# Mutating a minibinder against an HK97 gp10 family phage protein

The target is an HK97 gp10 family phage protein, possibly a single domain of it, and the binder is a 63-residue helical minibinder.

Target sequence: MTSRSLIEVKGSAQLARSLRKAGASAKDLKAVNRKAAGLVVPAAQGQAPVRSGRLAKTIRAGATQKAGIVRAGRASVPYAGPIHWGWPGRHIKPHPYLADAAKTTEPAWVNLYENEIKRIIEQVQGI

Starting binder: HLSLKEALLLAKRLMKQGKISAEVYKDAADEIKQEYKDGIPLTEADVRENAEFYRMVHEALEQ

Predicted starting complex, target first:
Amino acid sequence: MTSRSLIEVKGSAQLARSLRKAGASAKDLKAVNRKAAGLVVPAAQGQAPVRSGRLAKTIRAGATQKAGIVRAGRASVPYAGPIHWGWPGRHIKPHPYLADAAKTTEPAWVNLYENEIKRIIEQVQGI
Amino acid sequence: HLSLKEALLLAKRLMKQGKISAEVYKDAADEIKQEYKDGIPLTEADVRENAEFYRMVHEALEQ
């Protein structure tokens, strides 16, 4: 758990219900989630403690039907979690680069959720 | 590094072996496709880590 670095972004449960009520597919919701997570990625890359740039290069957006995912790390860059959450036993102070980026960009990705969900509902309903 | 086809085939094999569900496979495969679209080829280890990541997300972070 603590060795992994990720942050979830999502729209309100009300917005998700509105999409389903209008007949939108799970693929449509997942696409919005990915777009919202994508807004966080550049800010997270800027906040990552990177001299080599390796950690920042692993920061990327993913998605499930329930949430956008902003993640860091790969098999070759296993230290993303320890840097984010800290590791007191190894004297690594927390530097929550994903969480801070999500907070800083929140007005933008909340706005994106609202606009994209409205657009998809209009497309599905033909208005 | 694997080709896109090889990466997707490995992820699908993990699903067929019961290591990840079909729903997990779909999300993992979508990330693989996006990474290759962004010009980022993956190793076998990267594909396996990605599958495990989405398996854990589905178990721990989704309701």

All structures and outcomes here come from structure prediction rather than measurement, so real binding may differ.

The binder rests its second and third helices against the target's strands and neighboring loops. From helix 2, Asp27 and Asp30 form salt bridges with target Lys30, Glu31 with target Arg60 and Arg71, and Glu35 with target Arg60 and Arg74. From helix 3, Glu49 pairs with target Arg4 and Arg71, Phe53 lies against target Leu6, Ile69 and Arg71, and Tyr54 and Glu62 meet target Thr64.

Every mutation is in the binder. Each mutant is compared with its parent, the best design up to that point.

## 1. Glu31 to Trp

With Glu31 changed to Trp, the mutant ranks far worse. The parent's glutamate bridges target Arg60 and Arg71, whereas the mutant cannot be placed on the target with confidence. A bulky, neutral ring is probably a poor substitute for that negative charge.

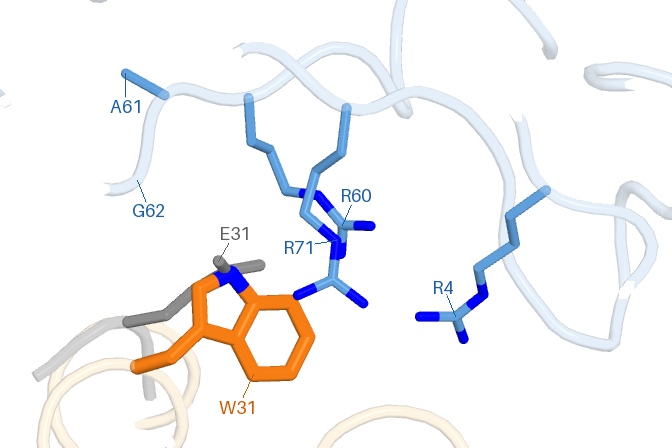
Glu31 to Trp near target Arg60 and Arg71, with the old side chain gray, the new one orange and target residues blue. Here and below, any dashes link polar atoms that lie close in one sampled model; the text follows the consensus of the predictions, so the two can differ.

## 2. Glu31 to Tyr

Glu31 to Tyr ranks far worse too, again without a reliable binding position. Tyrosine can hydrogen-bond but cannot replace the salt bridges, which suggests that polarity alone is not enough here.

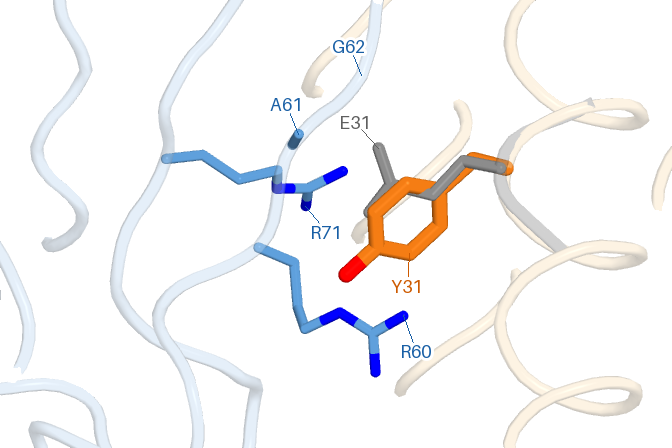
Glu31 to Tyr beside target Arg60, Gly62 and Arg71.

## 3. Asp30 to Gln

Changing Asp30 to Gln gives a worse-ranked mutant whose placement is uncertain. The aspartate leans against target Lys30 and pairs with its charge, an attraction that a neutral amide would likely weaken.

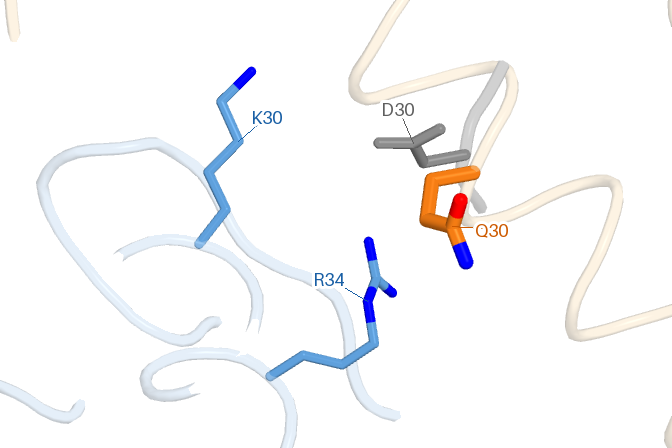
Asp30 to Gln with target Lys30 and Arg34.

## 4. Met56 to Arg

Met56 to Arg leaves the ranking about level. Methionine touches target Arg4, while arginine lies against target Met1 instead. This helix 3 position seems tolerant, but the parent is retained.

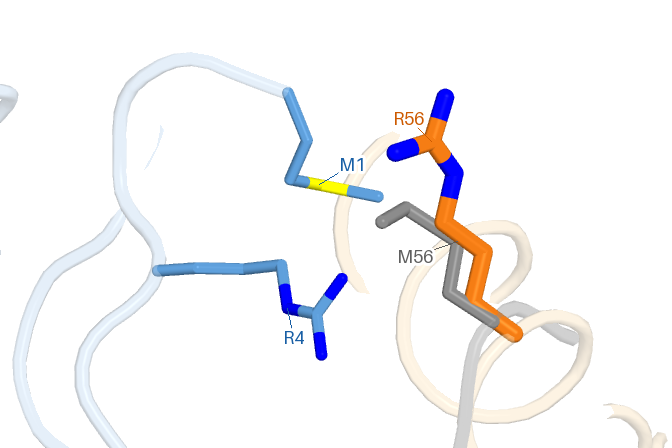
Met56 to Arg with target Met1 and Arg4.

## 5. Asp27 to Tyr

The Asp27 to Tyr mutant ranks far worse and has no trustworthy pose. Asp27 pairs with target Lys30 and sits against target Thr64, so lost charge, added bulk or both could be responsible.

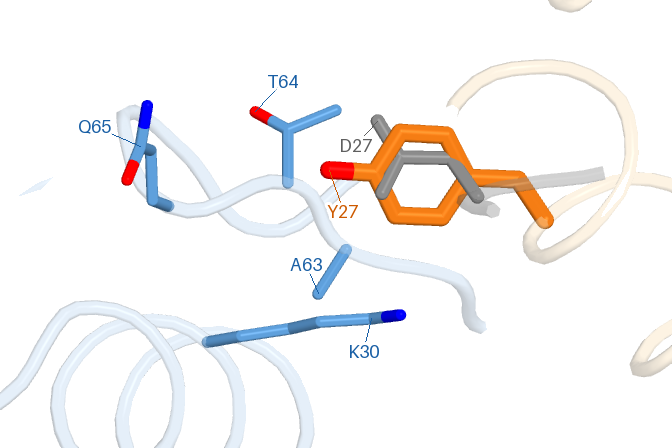
Asp27 to Tyr near target Lys30, Thr64 and Gln65.

## 6. Asp46 to Gly

Replacing Asp46 with Gly ranks worse, leaving the binder's position in doubt. The aspartate only grazes the target loop from Arg74 to Ser76, so contacts explain little. Glycine may loosen helix 3, or the charge may help at a distance.

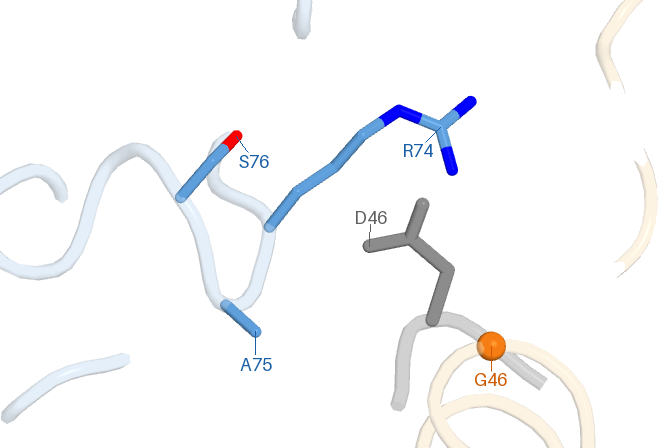
Asp46 to Gly beside target Arg74, Ala75 and Ser76.

## 7. Lys26 to Asp and Ala45 to Val

Together, Lys26 to Asp and Ala45 to Val rank better, and this mutant becomes the parent. Before and after, position 26 just brushes target Lys30 and position 45 target Ala75, though binder Glu31 now also presses against target Arg71. Reversing the charge near a lysine could help, but the contacts give no clear explanation and neither mutation can take the credit alone.

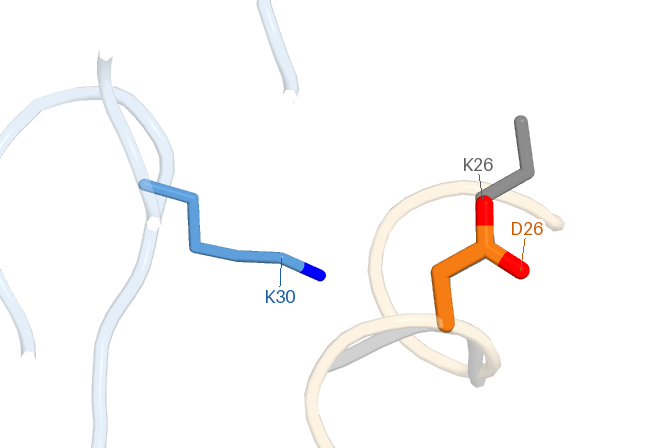
Lys26 to Asp near target Lys30.

## 8. Asp26 to Gln and Phe53 to Arg

Pairing Asp26 to Gln with Phe53 to Arg ranks worse. Position 26 stays marginal. Phe53 lies against target Arg4, Leu6, Ile69 and Arg71, whereas arginine keeps only Arg71, putting like charges close together. Binder Glu49 also loses its salt bridges. Repulsion is a plausible cause, although the two mutations are not separated.

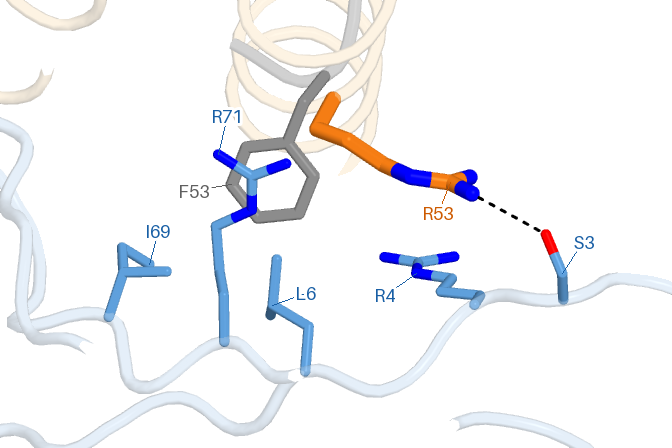
Phe53 to Arg among target Arg4, Leu6, Ile69 and Arg71.

## 9. Asp46 to Tyr and Phe53 to Trp

The mutant carrying Asp46 to Tyr and Phe53 to Trp ranks far worse, with no dependable placement. One mutation removes an acid near target Arg74, and the other enlarges a ring already in contact with the target's strands. Either might disturb the fit of helix 3.

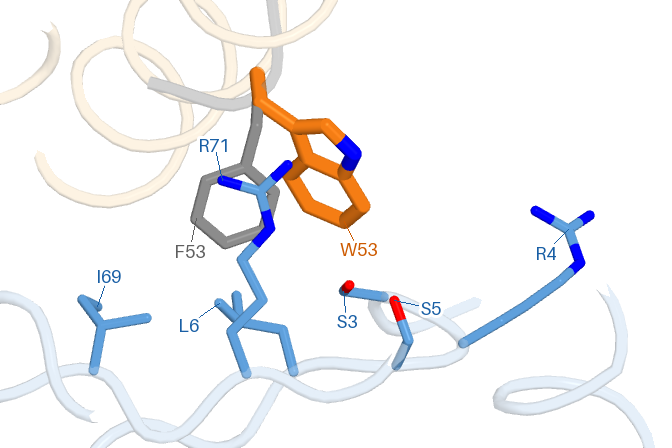
Phe53 to Trp near target Arg4, Leu6, Ile69 and Arg71.

## 10. Phe53 to Asp

Phe53 to Asp ranks better and is carried forward. Aspartate gives up the ring's contact with target Leu6 and Ile69 but forms salt bridges with target Arg4 and Arg71. Nearby pairings shift, with binder Glu35 gaining target Arg71 as binder Glu49 loses it. Although the site looks partly hydrophobic, matching its arginines apparently matters more.

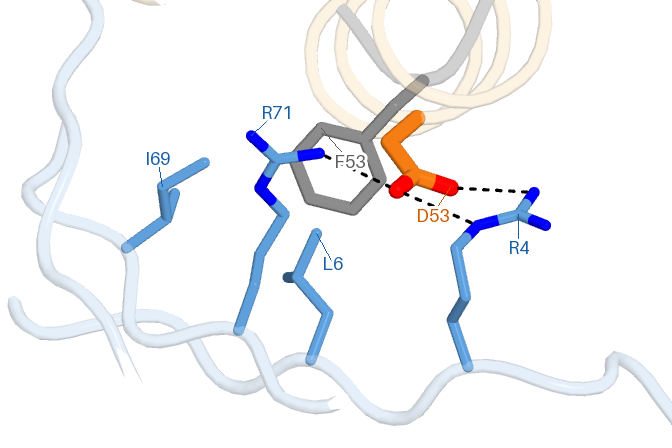
Phe53 to Asp with target Arg4, Leu6, Ile69 and Arg71.

## 11. Asp46 to Leu and Val57 to Trp

Combining Asp46 to Leu with Val57 to Trp ranks far worse, and the model cannot settle on a pose. In this parent, Asp46 hydrogen-bonds to the backbone of target Ala75, which leucine's side chain cannot do. Val57 rests on target Leu6 and Ile69, where tryptophan may be too large.

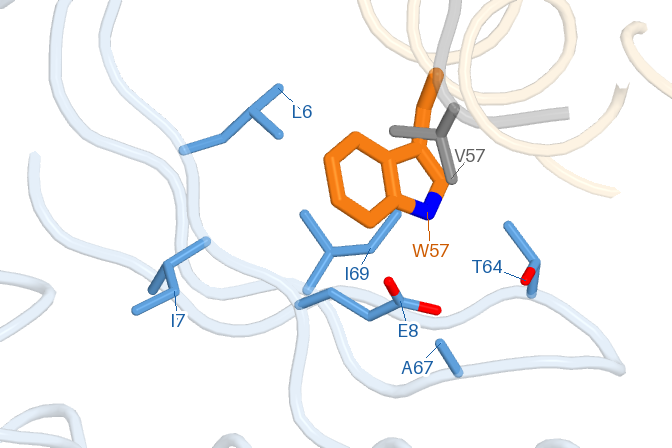
Val57 to Trp near target Leu6, Glu8 and Ile69.

## 12. Glu35 to Asp and Leu61 to Tyr

Glu35 to Asp with Leu61 to Tyr ranks better, giving a new parent. The shorter acid keeps its salt bridge to target Arg74 but releases Arg60 and Arg71. Leucine only rests against target Glu8, Lys66 and Ala67, whereas tyrosine hydrogen-bonds to Glu8 and Thr64 and still lies along Lys66. Binder Glu23 also gains a hydrogen bond to target Gln65, and binder Glu31 to the backbone of target Gly62. A hydroxyl plausibly suits this polar patch, though the gain belongs to the pair.

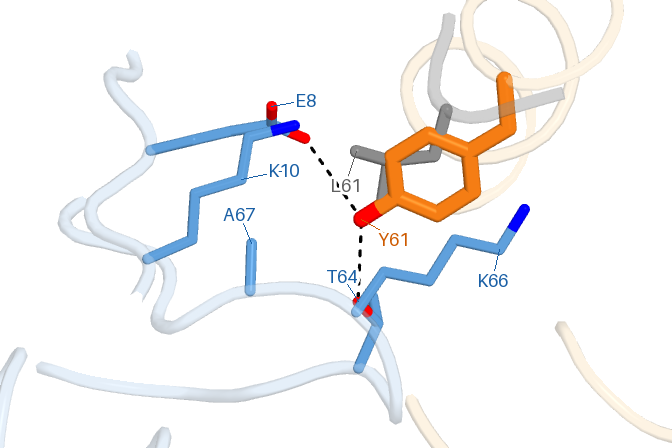
Leu61 to Tyr with target Glu8, Thr64 and Lys66.

## 13. Glu49 to Tyr and Tyr61 to Val

When Glu49 goes to Tyr and Tyr61 to Val, the mutant ranks far worse. Tyr49 spreads over target Arg4 and the loop from Gly73 to Ala75, but the salt bridge to Arg4 is gone. Val61 hardly reaches the target and loses tyrosine's hydrogen bonds. The added surface contact seems not to repay the lost polar pairings.

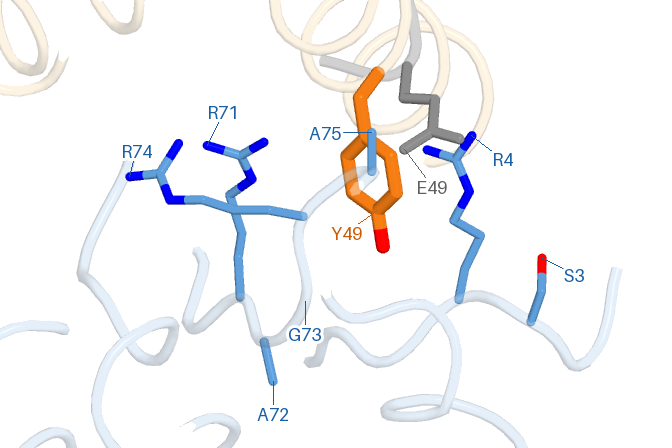
Glu49 to Tyr near target Arg4, Gly73, Arg74 and Ala75.

## 14. Glu52 to Arg

On its own, Glu52 to Arg ranks far worse. The glutamate only skims target Arg4, but its replacement brings a positive charge close to that arginine. Repulsion is the likely reason, so even a position with little contact can matter.

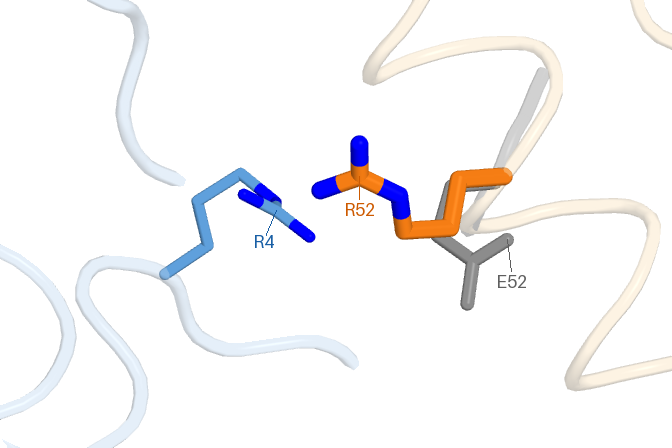
Glu52 to Arg beside target Arg4.

## 15. Asp53 to Phe and Tyr61 to Trp

Asp53 to Phe alongside Tyr61 to Trp ranks far worse. Phenylalanine regains target Leu6 and Ile69 at the cost of the salt bridges to Arg4 and Arg71. Tryptophan touches target Lys66 without bonding to Glu8 or Thr64. The result fits the earlier preference for Asp53, though both changes may contribute.

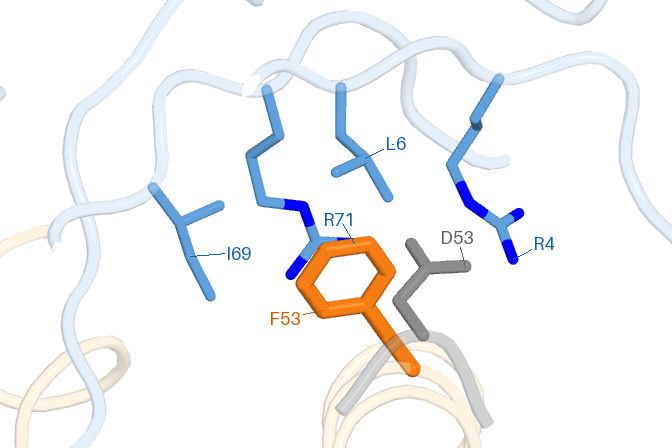
Asp53 to Phe among target Arg4, Leu6, Ile69 and Arg71.

## 16. Glu31 to Ala and Gln34 to Ile

A worse ranking follows from Glu31 to Ala with Gln34 to Ile. Alanine makes no lasting contact, where glutamate holds target Arg71 and the backbone of Gly62. Isoleucine still touches target Arg34 but lacks glutamine's hydrogen bond. Both losses may count, and the first agrees with the aromatic mutants in suggesting that position 31 needs its acid.

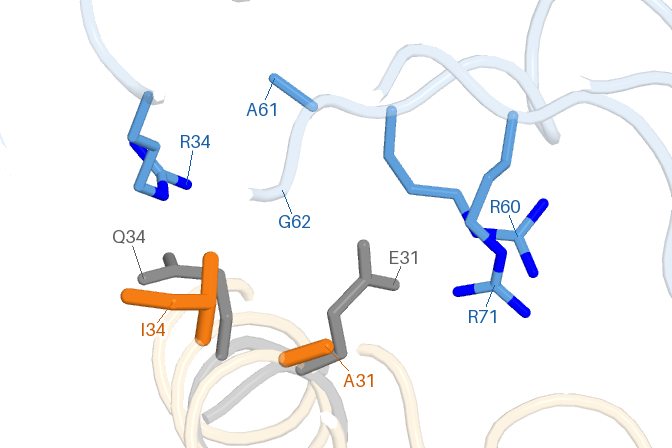
Glu31 to Ala and Gln34 to Ile with target Arg34, Gly62 and Arg71.

## 17. Glu23 to Trp and Glu49 to Ser

The double mutant Glu23 to Trp and Glu49 to Ser ranks far worse. Tryptophan loses the hydrogen bond to target Gln65, and serine touches target Arg4 without a salt bridge. Removing these acids probably costs attraction to the basic surface, but their shares are unknown.

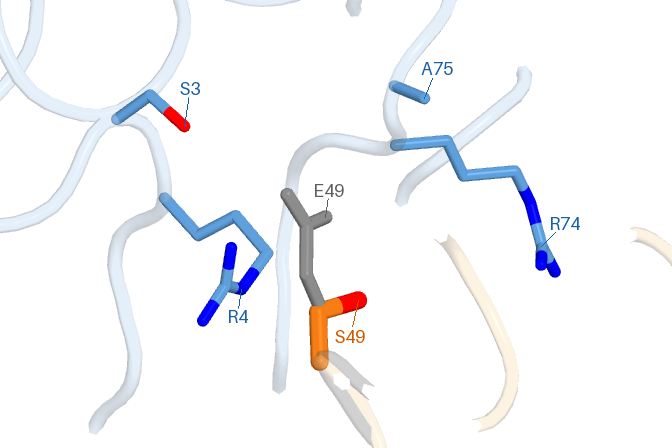
Glu49 to Ser near target Arg4, Arg74 and Ala75.

## 18. Asp46 to Gln

Asp46 to Gln ranks worse. Glutamine loses the backbone hydrogen bond to target Ala75 and only brushes Arg74. Binder Glu49 takes over that bond, while binder Glu31 lets go of target Gly62. Since every mutant replacing Asp46 ranks worse, a short acid appears to suit this loop.

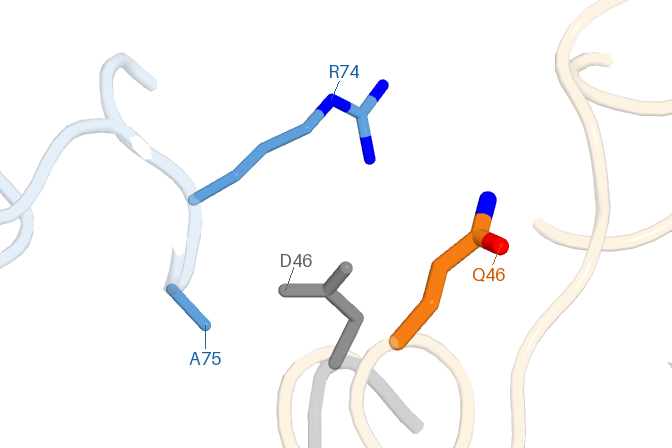
Asp46 to Gln with target Arg74 and Ala75.

## What this target wants

The best design is mutant 12, which carries Lys26 to Asp, Glu35 to Asp, Ala45 to Val, Phe53 to Asp and Leu61 to Tyr. It ranks far better than the start, and its interface is predicted with confidence.

Final binder: HLSLKEALLLAKRLMKQGKISAEVYDDAADEIKQDYKDGIPLTEVDVRENAEDYRMVHEAYEQ

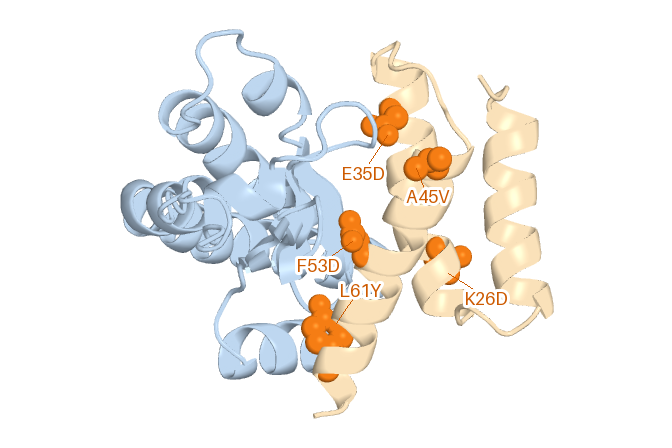
The final complex, with the target pale blue, the binder pale orange and side chains that differ from the start as orange spheres.

The predictions favor acids facing the target's basic residues. On binder helix 2, Asp27 and Asp30 meet target Lys30, Glu31 meets Arg71, and Asp35 meets Arg74. On helix 3, Asp53 bridges target Arg4 and Arg71, Glu49 pairs with Arg4, and Asp46 holds the backbone of Ala75.

Support from mutants with paired changes is less certain, but points to binder Tyr61 hydrogen-bonding with target Glu8 and Thr64, a compact Val57 over target Leu6 and Ile69, and polar groups at binder positions 23 and 34.

The predictions disfavor neutralizing the interface acids, replacing them with large rings, and placing arginine at binder positions 52 or 53, close to the target's own arginines.